The target is bleomycin resistance protein.

Target sequence: MSQTVIPQLRMRHADTTLPFYVQGLGFVVDWEHRFEPGFPLFAQLTRDGQTIFLTEHSGDCEVGGAVYFIVEDVDALHRAFSAAGVPIEQPPHDTEWGSREMLLRDPDGNRLRFATDAS

Starting minibinder sequence: MKRLEIEEEHEGKRYRVILEEEDGKVEIKAFLGDGEEPVDVATINKNSPNAEEDYALRFPFLFYLYLIYLERVDNQ

The predicted pose of the binder on its target:
Amino acid sequence: MSQTVIPQLRMRHADTTLPFYVQGLGFVVDWEHRFEPGFPLFAQLTRDGQTIFLTEHSGDCEVGGAVYFIVEDVDALHRAFSAAGVPIEQPPHDTEWGSREMLLRDPDGNRLRFATDAS
Amino acid sequence: MKRLEIEEEHEGKRYRVILEEEDGKVEIKAFLGDGEEPVDVATINKNSPNAEEDYALRFPFLFYLYLIYLERVDNQ
């Protein structure tokens, strides 16, 4: 089922942020766009069927955004991210409301939570 | 490396378009009239299952150019 709402996060420098998402978190860049060489980049990225936008355009949004990803196995994801050298701010832990969550920040301070529903 | 150069009219303006493919990614550069710098540059990953649907919604002209490329270059 295709995603009908796509979260948009600000990146200050695509040269720093895109490698974090691609090499670190395993996202694939679906497409990129600039109006001219050297202008701000806009990109669509997808991982495991979950899609986000990353934008260098200051008019689109500000840094410090947040996305909550529901995933099959947050503990497996933690091991994969750790093996890739990704800093983990809060490792997987059980919440009072029945999820198991991990928190990390991207190079621009955007908050990425990955959560597995309690079963 | 696969490449296509075409001219297209869109919203009353003429564009010179260069499409080049490398490693499954198609780069599109659109130049307005006799301009020396492109006014749009995009790269589309052919191997991404989500690239075409979402791209068509946001950049319909660039997606149209991409479809021309697929028809003329990949449909040979």

Every structure and outcome described here comes from prediction, and none from measurement.

The first candidate carried two replacements in the binder's fourth strand, V41D and N45V, and was predicted to destabilize the complex. In the starting design, Val41 made a backbone hydrogen bond with target Arg34, while Asn45 paired with the backbone of target Asp30 and bonded to that of Val29. Such pairing joins strands edge to edge. The altered binder could not be placed reliably, so neither replacement could be blamed alone. The starting design remained the template, meaning the best design so far, on which the next candidate was built.

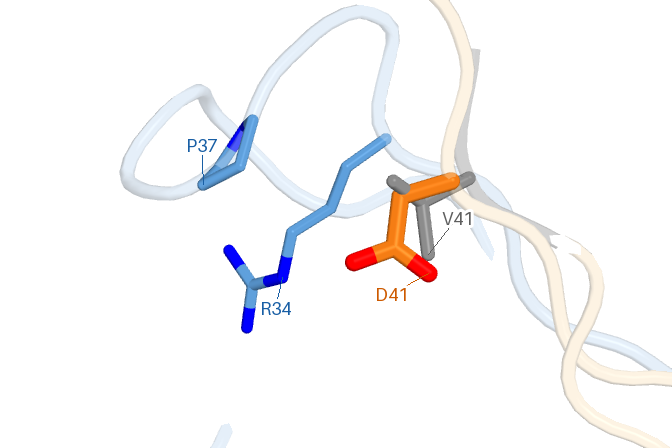
V41D near target Arg34 and Pro37, with the old side chain in gray, the new one in orange and target residues in blue. Throughout, dashed lines are the polar contacts of just the one model drawn; a bond that most other predictions lack is treated as absent in the text.

V39W, in the same strand, was predicted to be tolerated. Valine had only grazed target Phe35 and Glu36, and the much larger tryptophan did no more. The extra bulk brought no new contact and was not kept.

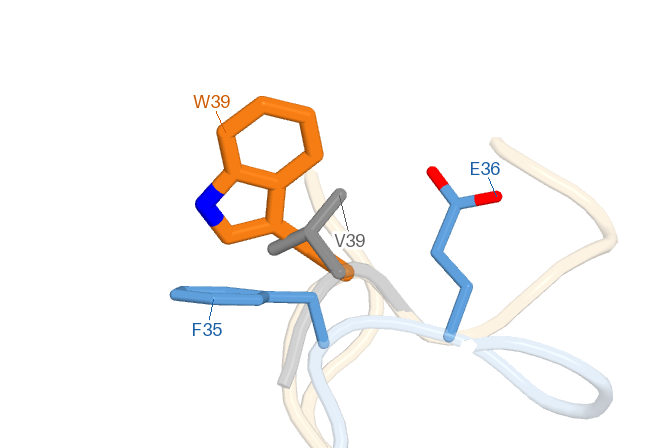
V39W beside target Phe35 and Glu36.

The prediction for A42N was that it would be damaging. Binder Ala42, also in the fourth strand, had made only glancing contact with target Glu32 and His33, yet with asparagine no dependable arrangement of the complex emerged. Asparagine's generally poor fit to strands may have mattered, but the contacts did not explain the result.

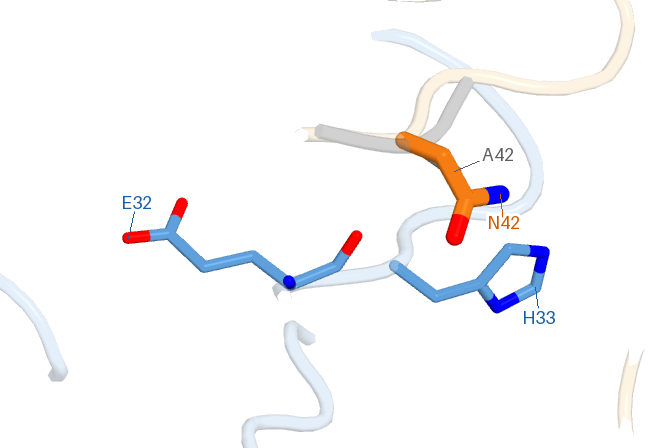
A42N next to target Glu32 and His33.

D54N, in the binder's first helix, was predicted to stabilize the complex greatly. Aspartate had rested against target Gln44, whereas asparagine hydrogen-bonded to it and also touched target Ile6. The backbone of binder Glu53 gained bonds to target Trp31 and Gln44, while binder Ala51 and Arg58 lost contact with target Asp30 and Trp31, respectively. Asparagine has nearly the shape of aspartate, but it is neutral and can donate hydrogen bonds, which probably suited a site mixing polar and nonpolar groups. This candidate became the template.

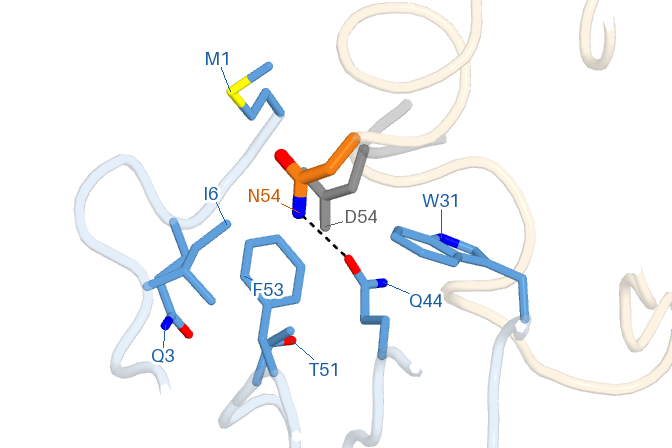
D54N among target residues including Ile6, Trp31 and Gln44.

Together, D40S and N45T were predicted to be severely damaging. Binder Asp40 had hydrogen-bonded to target His33 and paired with the backbone of Phe35, while binder Asn45 held target Val29 and Asp30 at the other end of the strand. The candidate had no trustworthy placement on the target. Disturbing both ends may have loosened the pairing, although the share of each replacement was unknown.

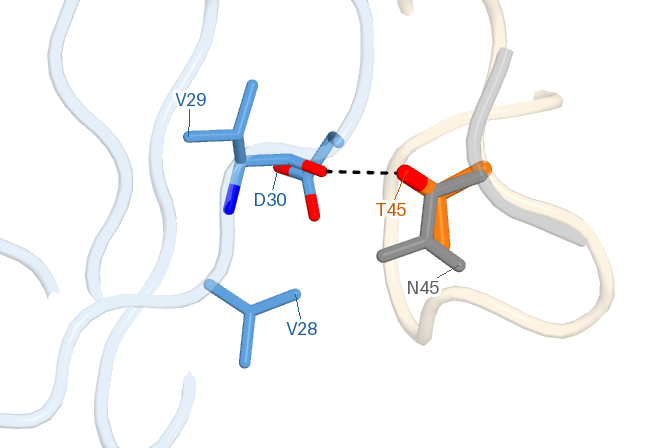
N45T with target Val28, Val29 and Asp30.

For A51L, in the first helix, a large destabilization was predicted. Leucine, like alanine, only brushed target Asp30 and Trp31, but its neighbors changed. Binder Asn50 lost its hold on target Gln44 and Thr46, and binder Glu53 lost its backbone bond to target Trp31, although binder Asn54 gained packing against Gln44. A plausible reading is that the larger side chain kept the helix from seating as before.

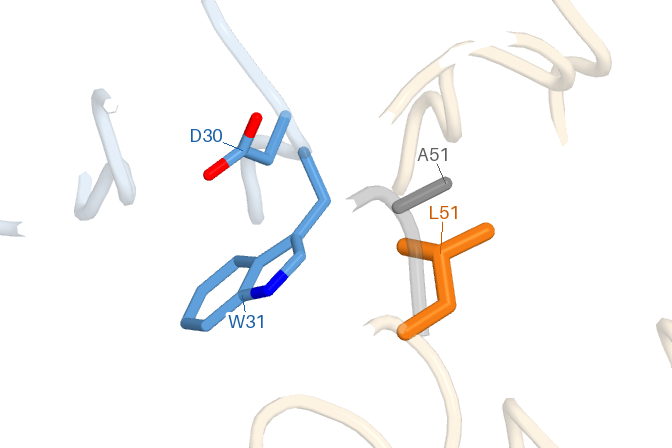
A51L beside target Asp30 and Trp31.

Back in the fourth strand, V41R was predicted to be damaging. Arginine preserved the backbone bond with target Arg34 but gave up valine's contact with target Pro37, which binder Glu37 touched instead. A long, positive side chain was probably a poor substitute for a compact nonpolar one, particularly beside another arginine.

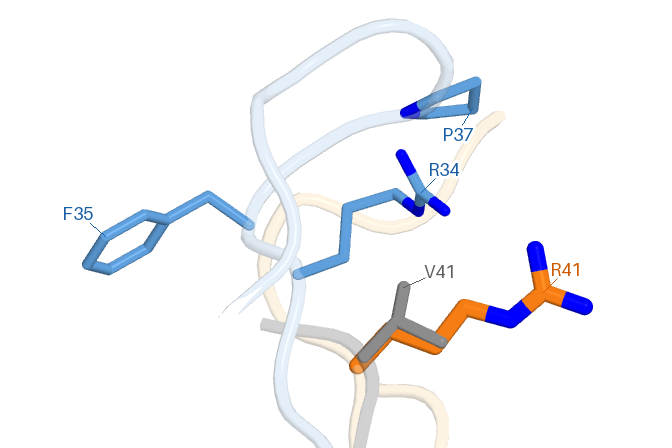
V41R near target Arg34, Phe35 and Pro37.

N50R, in the loop before the first helix, was predicted to be neutral. Asparagine had bonded through its backbone to target Gln44 and leaned on Thr46. Arginine kept these interactions and added hydrogen bonds to target Gln3, Asp30, Gly49 and Thr51. Binder Ile44 and Pro49 also gained contacts, while binder Val41 and Asn45 lost some packing. The cost of immobilizing and desolvating arginine may have offset its new bonds. A richer set of contacts did not make a better design, and the template stayed as it was.

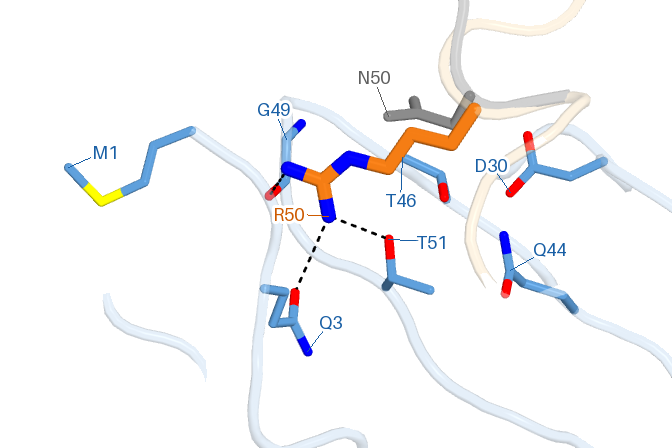
N50R among target residues including Gln3, Asp30, Gln44, Thr46, Gly49 and Thr51.

When N50R was combined with F59S, the pair was predicted to be tolerated. Arginine formed the same network as before. Binder Phe59, in a loop after the helix, had lain against target Trp31 and His33, whereas serine made no lasting contact. The ring therefore seemed dispensable, at least with Arg50 present in the binder. Neither replacement was carried forward.

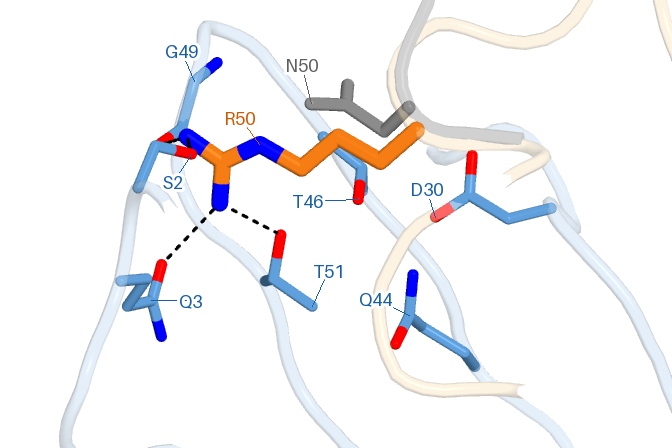
N50R with nearby target residues including Gln3, Gln44, Thr46 and Thr51.

N45Q with F59V left the predicted stability essentially unchanged. Glutamine retained the backbone pairing with target Asp30 but lost asparagine's packing there and its bond to target Val29. Valine still reached target Trp31 and His33. Elsewhere, binder Tyr55 exchanged target Trp31 for Gln3 and Ile6, binder Ile44 picked up Trp31, and binder Asn54 lost its bond to target Gln44. The gains and losses apparently balanced, and the template was retained.

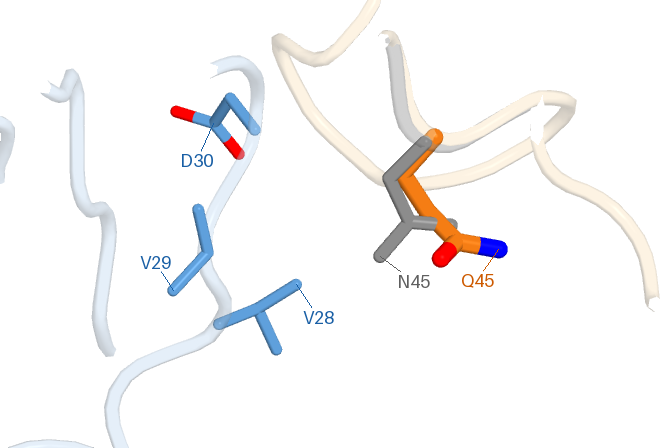
N45Q alongside target Val28, Val29 and Asp30.

The candidate bearing S48H and F59L was predicted to destabilize the complex. The binder's loop residue Ser48 had nestled against target Asp30 and hydrogen-bonded to it, whereas histidine lay against target Val28. Leucine preserved the contacts with target Trp31 and His33. Binder Asn50 and Asn54 both lost their bonds to target Gln44, while binder Tyr55 reached target Gln3 and Ile6. These changes suggested that the small hydroxyl side chain helped position the loop and helix, though S48H was not tested alone.

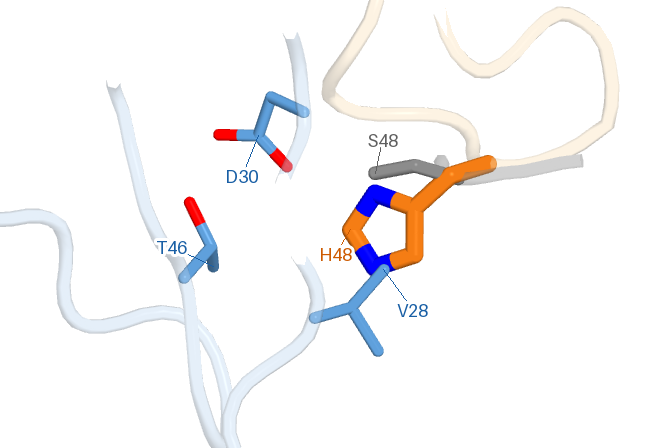
S48H near target Val28, Asp30 and Thr46.

P38H and T43Y were predicted to be tolerated as a pair. In the loop before the fourth strand, proline had touched target Pro37. Histidine did so too, also meeting target Glu36 and bonding to the backbone of Phe35, but binder Asp40 lost its own backbone bond to Phe35. Tyrosine paired with and lay against target Glu32 just as threonine had. This looked like an even trade, and it was not adopted.

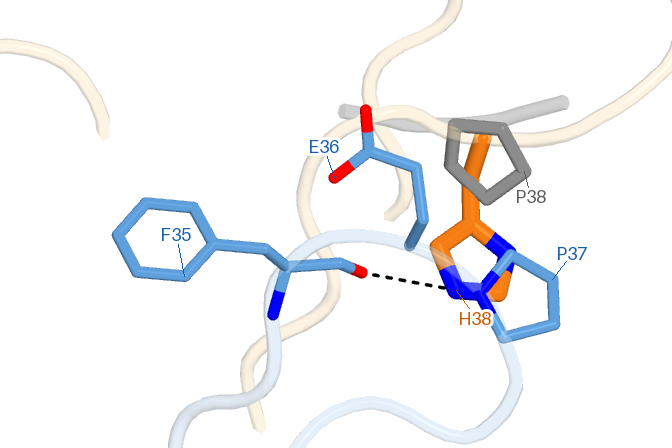
P38H beside target Phe35, Glu36 and Pro37.

No appreciable change in stability was predicted for A42L. In this template, binder Ala42 touched target His33, and leucine extended that contact to target Trp31. Meanwhile, binder Val41 lost contact with target Pro37, and binder Asn50 lost its backbone bond to target Gln44. The position seemed to accept nonpolar bulk more readily than it had accepted asparagine in the starting design, but alanine stayed.

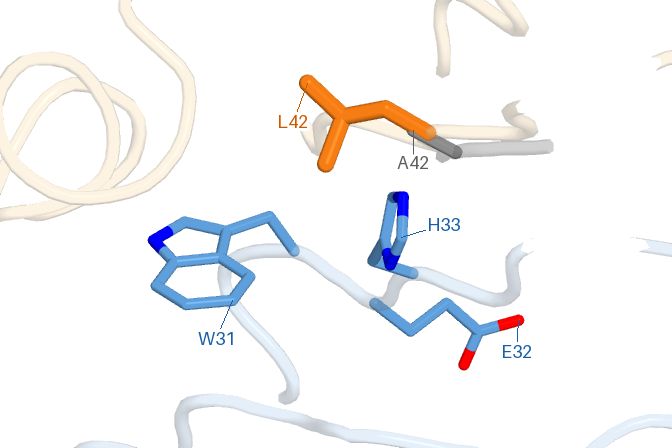
A42L with target Trp31, Glu32 and His33.

The strand replacements V39I and V41T were together predicted to be neutral. Isoleucine, like valine, remained at the fringe of target Phe35 and Glu36. Threonine kept the backbone bond with target Arg34 but lost the contact with Pro37. Since V41R had lost that same contact and fared worse, arginine's charge or length seemed the likelier cause of its penalty. The template was unchanged.

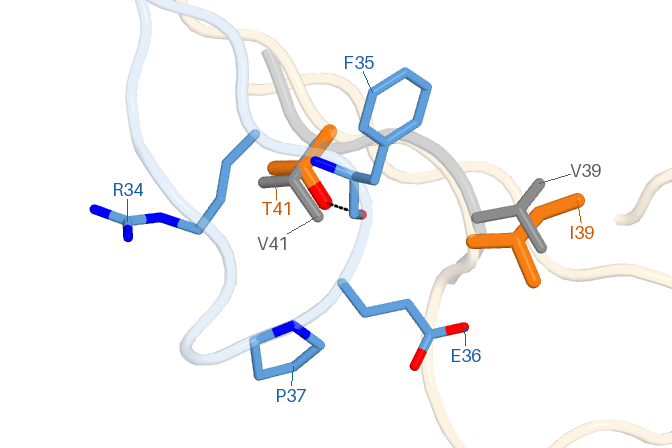
V41T and V39I along target Arg34, Phe35, Glu36 and Pro37.

Combining V41I with T43I was predicted to be advantageous. Binder Ile41 kept the backbone bond with target Arg34 and spread its packing from Pro37 alone to Arg34 and Glu36 as well. Binder Ile43 reproduced threonine's backbone bond and packing with target Glu32. Isoleucine favors strands and can cover the hydrocarbon stems of charged side chains, so both properties may have helped. The visible gain lay at binder position 41, but the two effects were not separated. Both replacements entered the template.

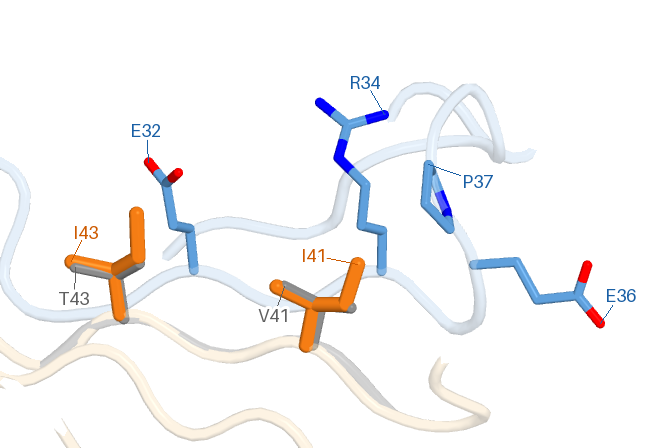
V41I and T43I with target Glu32, Arg34, Glu36 and Pro37.

A candidate with I43T and N45D was predicted to be damaging. The restored threonine kept its backbone bond with target Glu32 but lacked isoleucine's packing. Aspartate stayed paired with target Asp30 but lost the bond to the backbone of Val29, and contacts along the binder's helix also shifted. Aspartate lacks asparagine's side-chain donor and would place a negative charge beside target Asp30. That offered a reasonable explanation, although the loss of isoleucine could also have contributed.

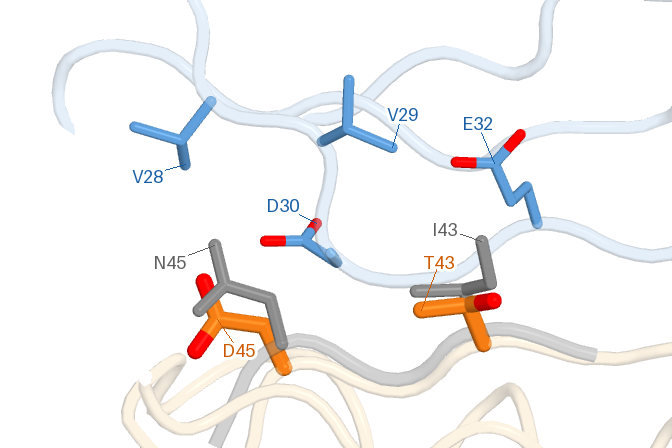
N45D and I43T along target Val28, Val29, Asp30 and Glu32.

Y55F, in the first helix, was predicted to stabilize the complex. Phenylalanine lay against target Trp31 as tyrosine had, and binder Arg58 regained contact with that tryptophan. Removing the hydroxyl preserved the aromatic surface and perhaps let the neighboring side chains settle more closely around the indole ring. The replacement was carried into the template.

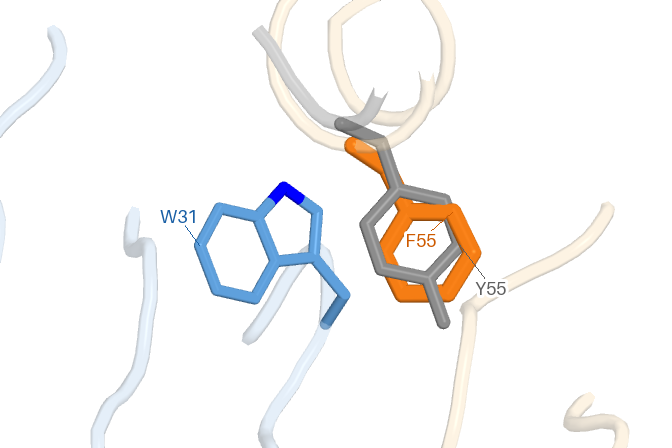
Y55F beside target Trp31.

With A51M and R58P, both in the first helix, the complex was predicted to be destabilized. In this template, binder Ala51 sat against target Asp30 and bonded through its backbone to Trp31, whereas methionine only skimmed Trp31. Binder Arg58 had covered target Trp31 and Phe42, and proline made no persistent contact. Binder Asn45 and Asn50 also lost their bonds to target Val29 and Gln44, respectively. Crowding would agree with the A51L result, but proline also disrupts helices, so either replacement could have been responsible.

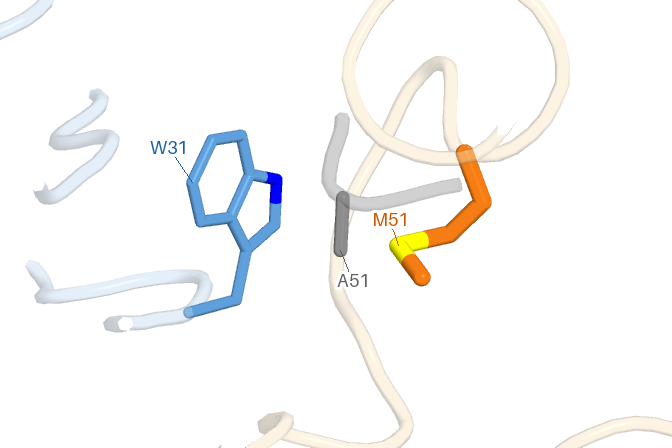
A51M near target Trp31, with the old binder laid onto the new pose.

The best design overall carried V41I, T43I, D54N and Y55F, and was predicted to form a far more stable complex than the starting design, with a confidently modelled interface.

Final sequence: MKRLEIEEEHEGKRYRVILEEEDGKVEIKAFLGDGEEPVDIAIINKNSPNAEENFALRFPFLFYLYLIYLERVDNQ

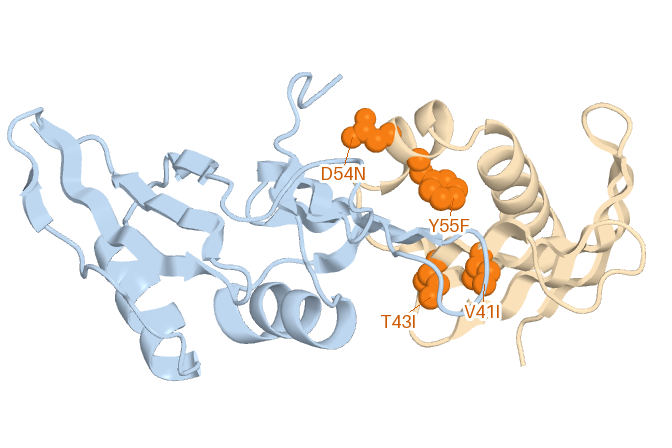
The whole final complex, with the target in pale blue, the binder in pale orange and the side chains that differ from the start as orange spheres.

Against this target, the predictions favored a binder strand paired backbone to backbone with the stretch from Asp30 to Phe35. Binder Asp40, Ile41, Ile43 and Asn45 carried that pairing. Isoleucines at positions 41 and 43 did best as a pair, while both candidates with a charge at 41 fared worse. At position 45, asparagine supplied a bond to target Val29 and glutamine was tolerated. Valine, threonine and aspartate there appeared only in damaging double replacements, as did serine in place of Asp40, whose side chain bonded to target His33.

The binder's first helix and adjoining loops covered target Asp30, Trp31, Phe42 and Gln44. The clearest predicted preferences here were neutral asparagine over aspartate at binder position 54, phenylalanine over tyrosine at 55, and small alanine over a bulky residue at 51. Keeping binder Ser48 against target Asp30, and binder Arg58 against target Trp31 and Phe42, had less direct support from paired replacements. Binder positions 39, 50 and 59 appeared more permissive, and added contacts at 38, 42 or 50 brought no net gain. The predictions argued for avoiding charge at 41, asparagine at 42, bulk at 51 and, less certainly, proline within the helix.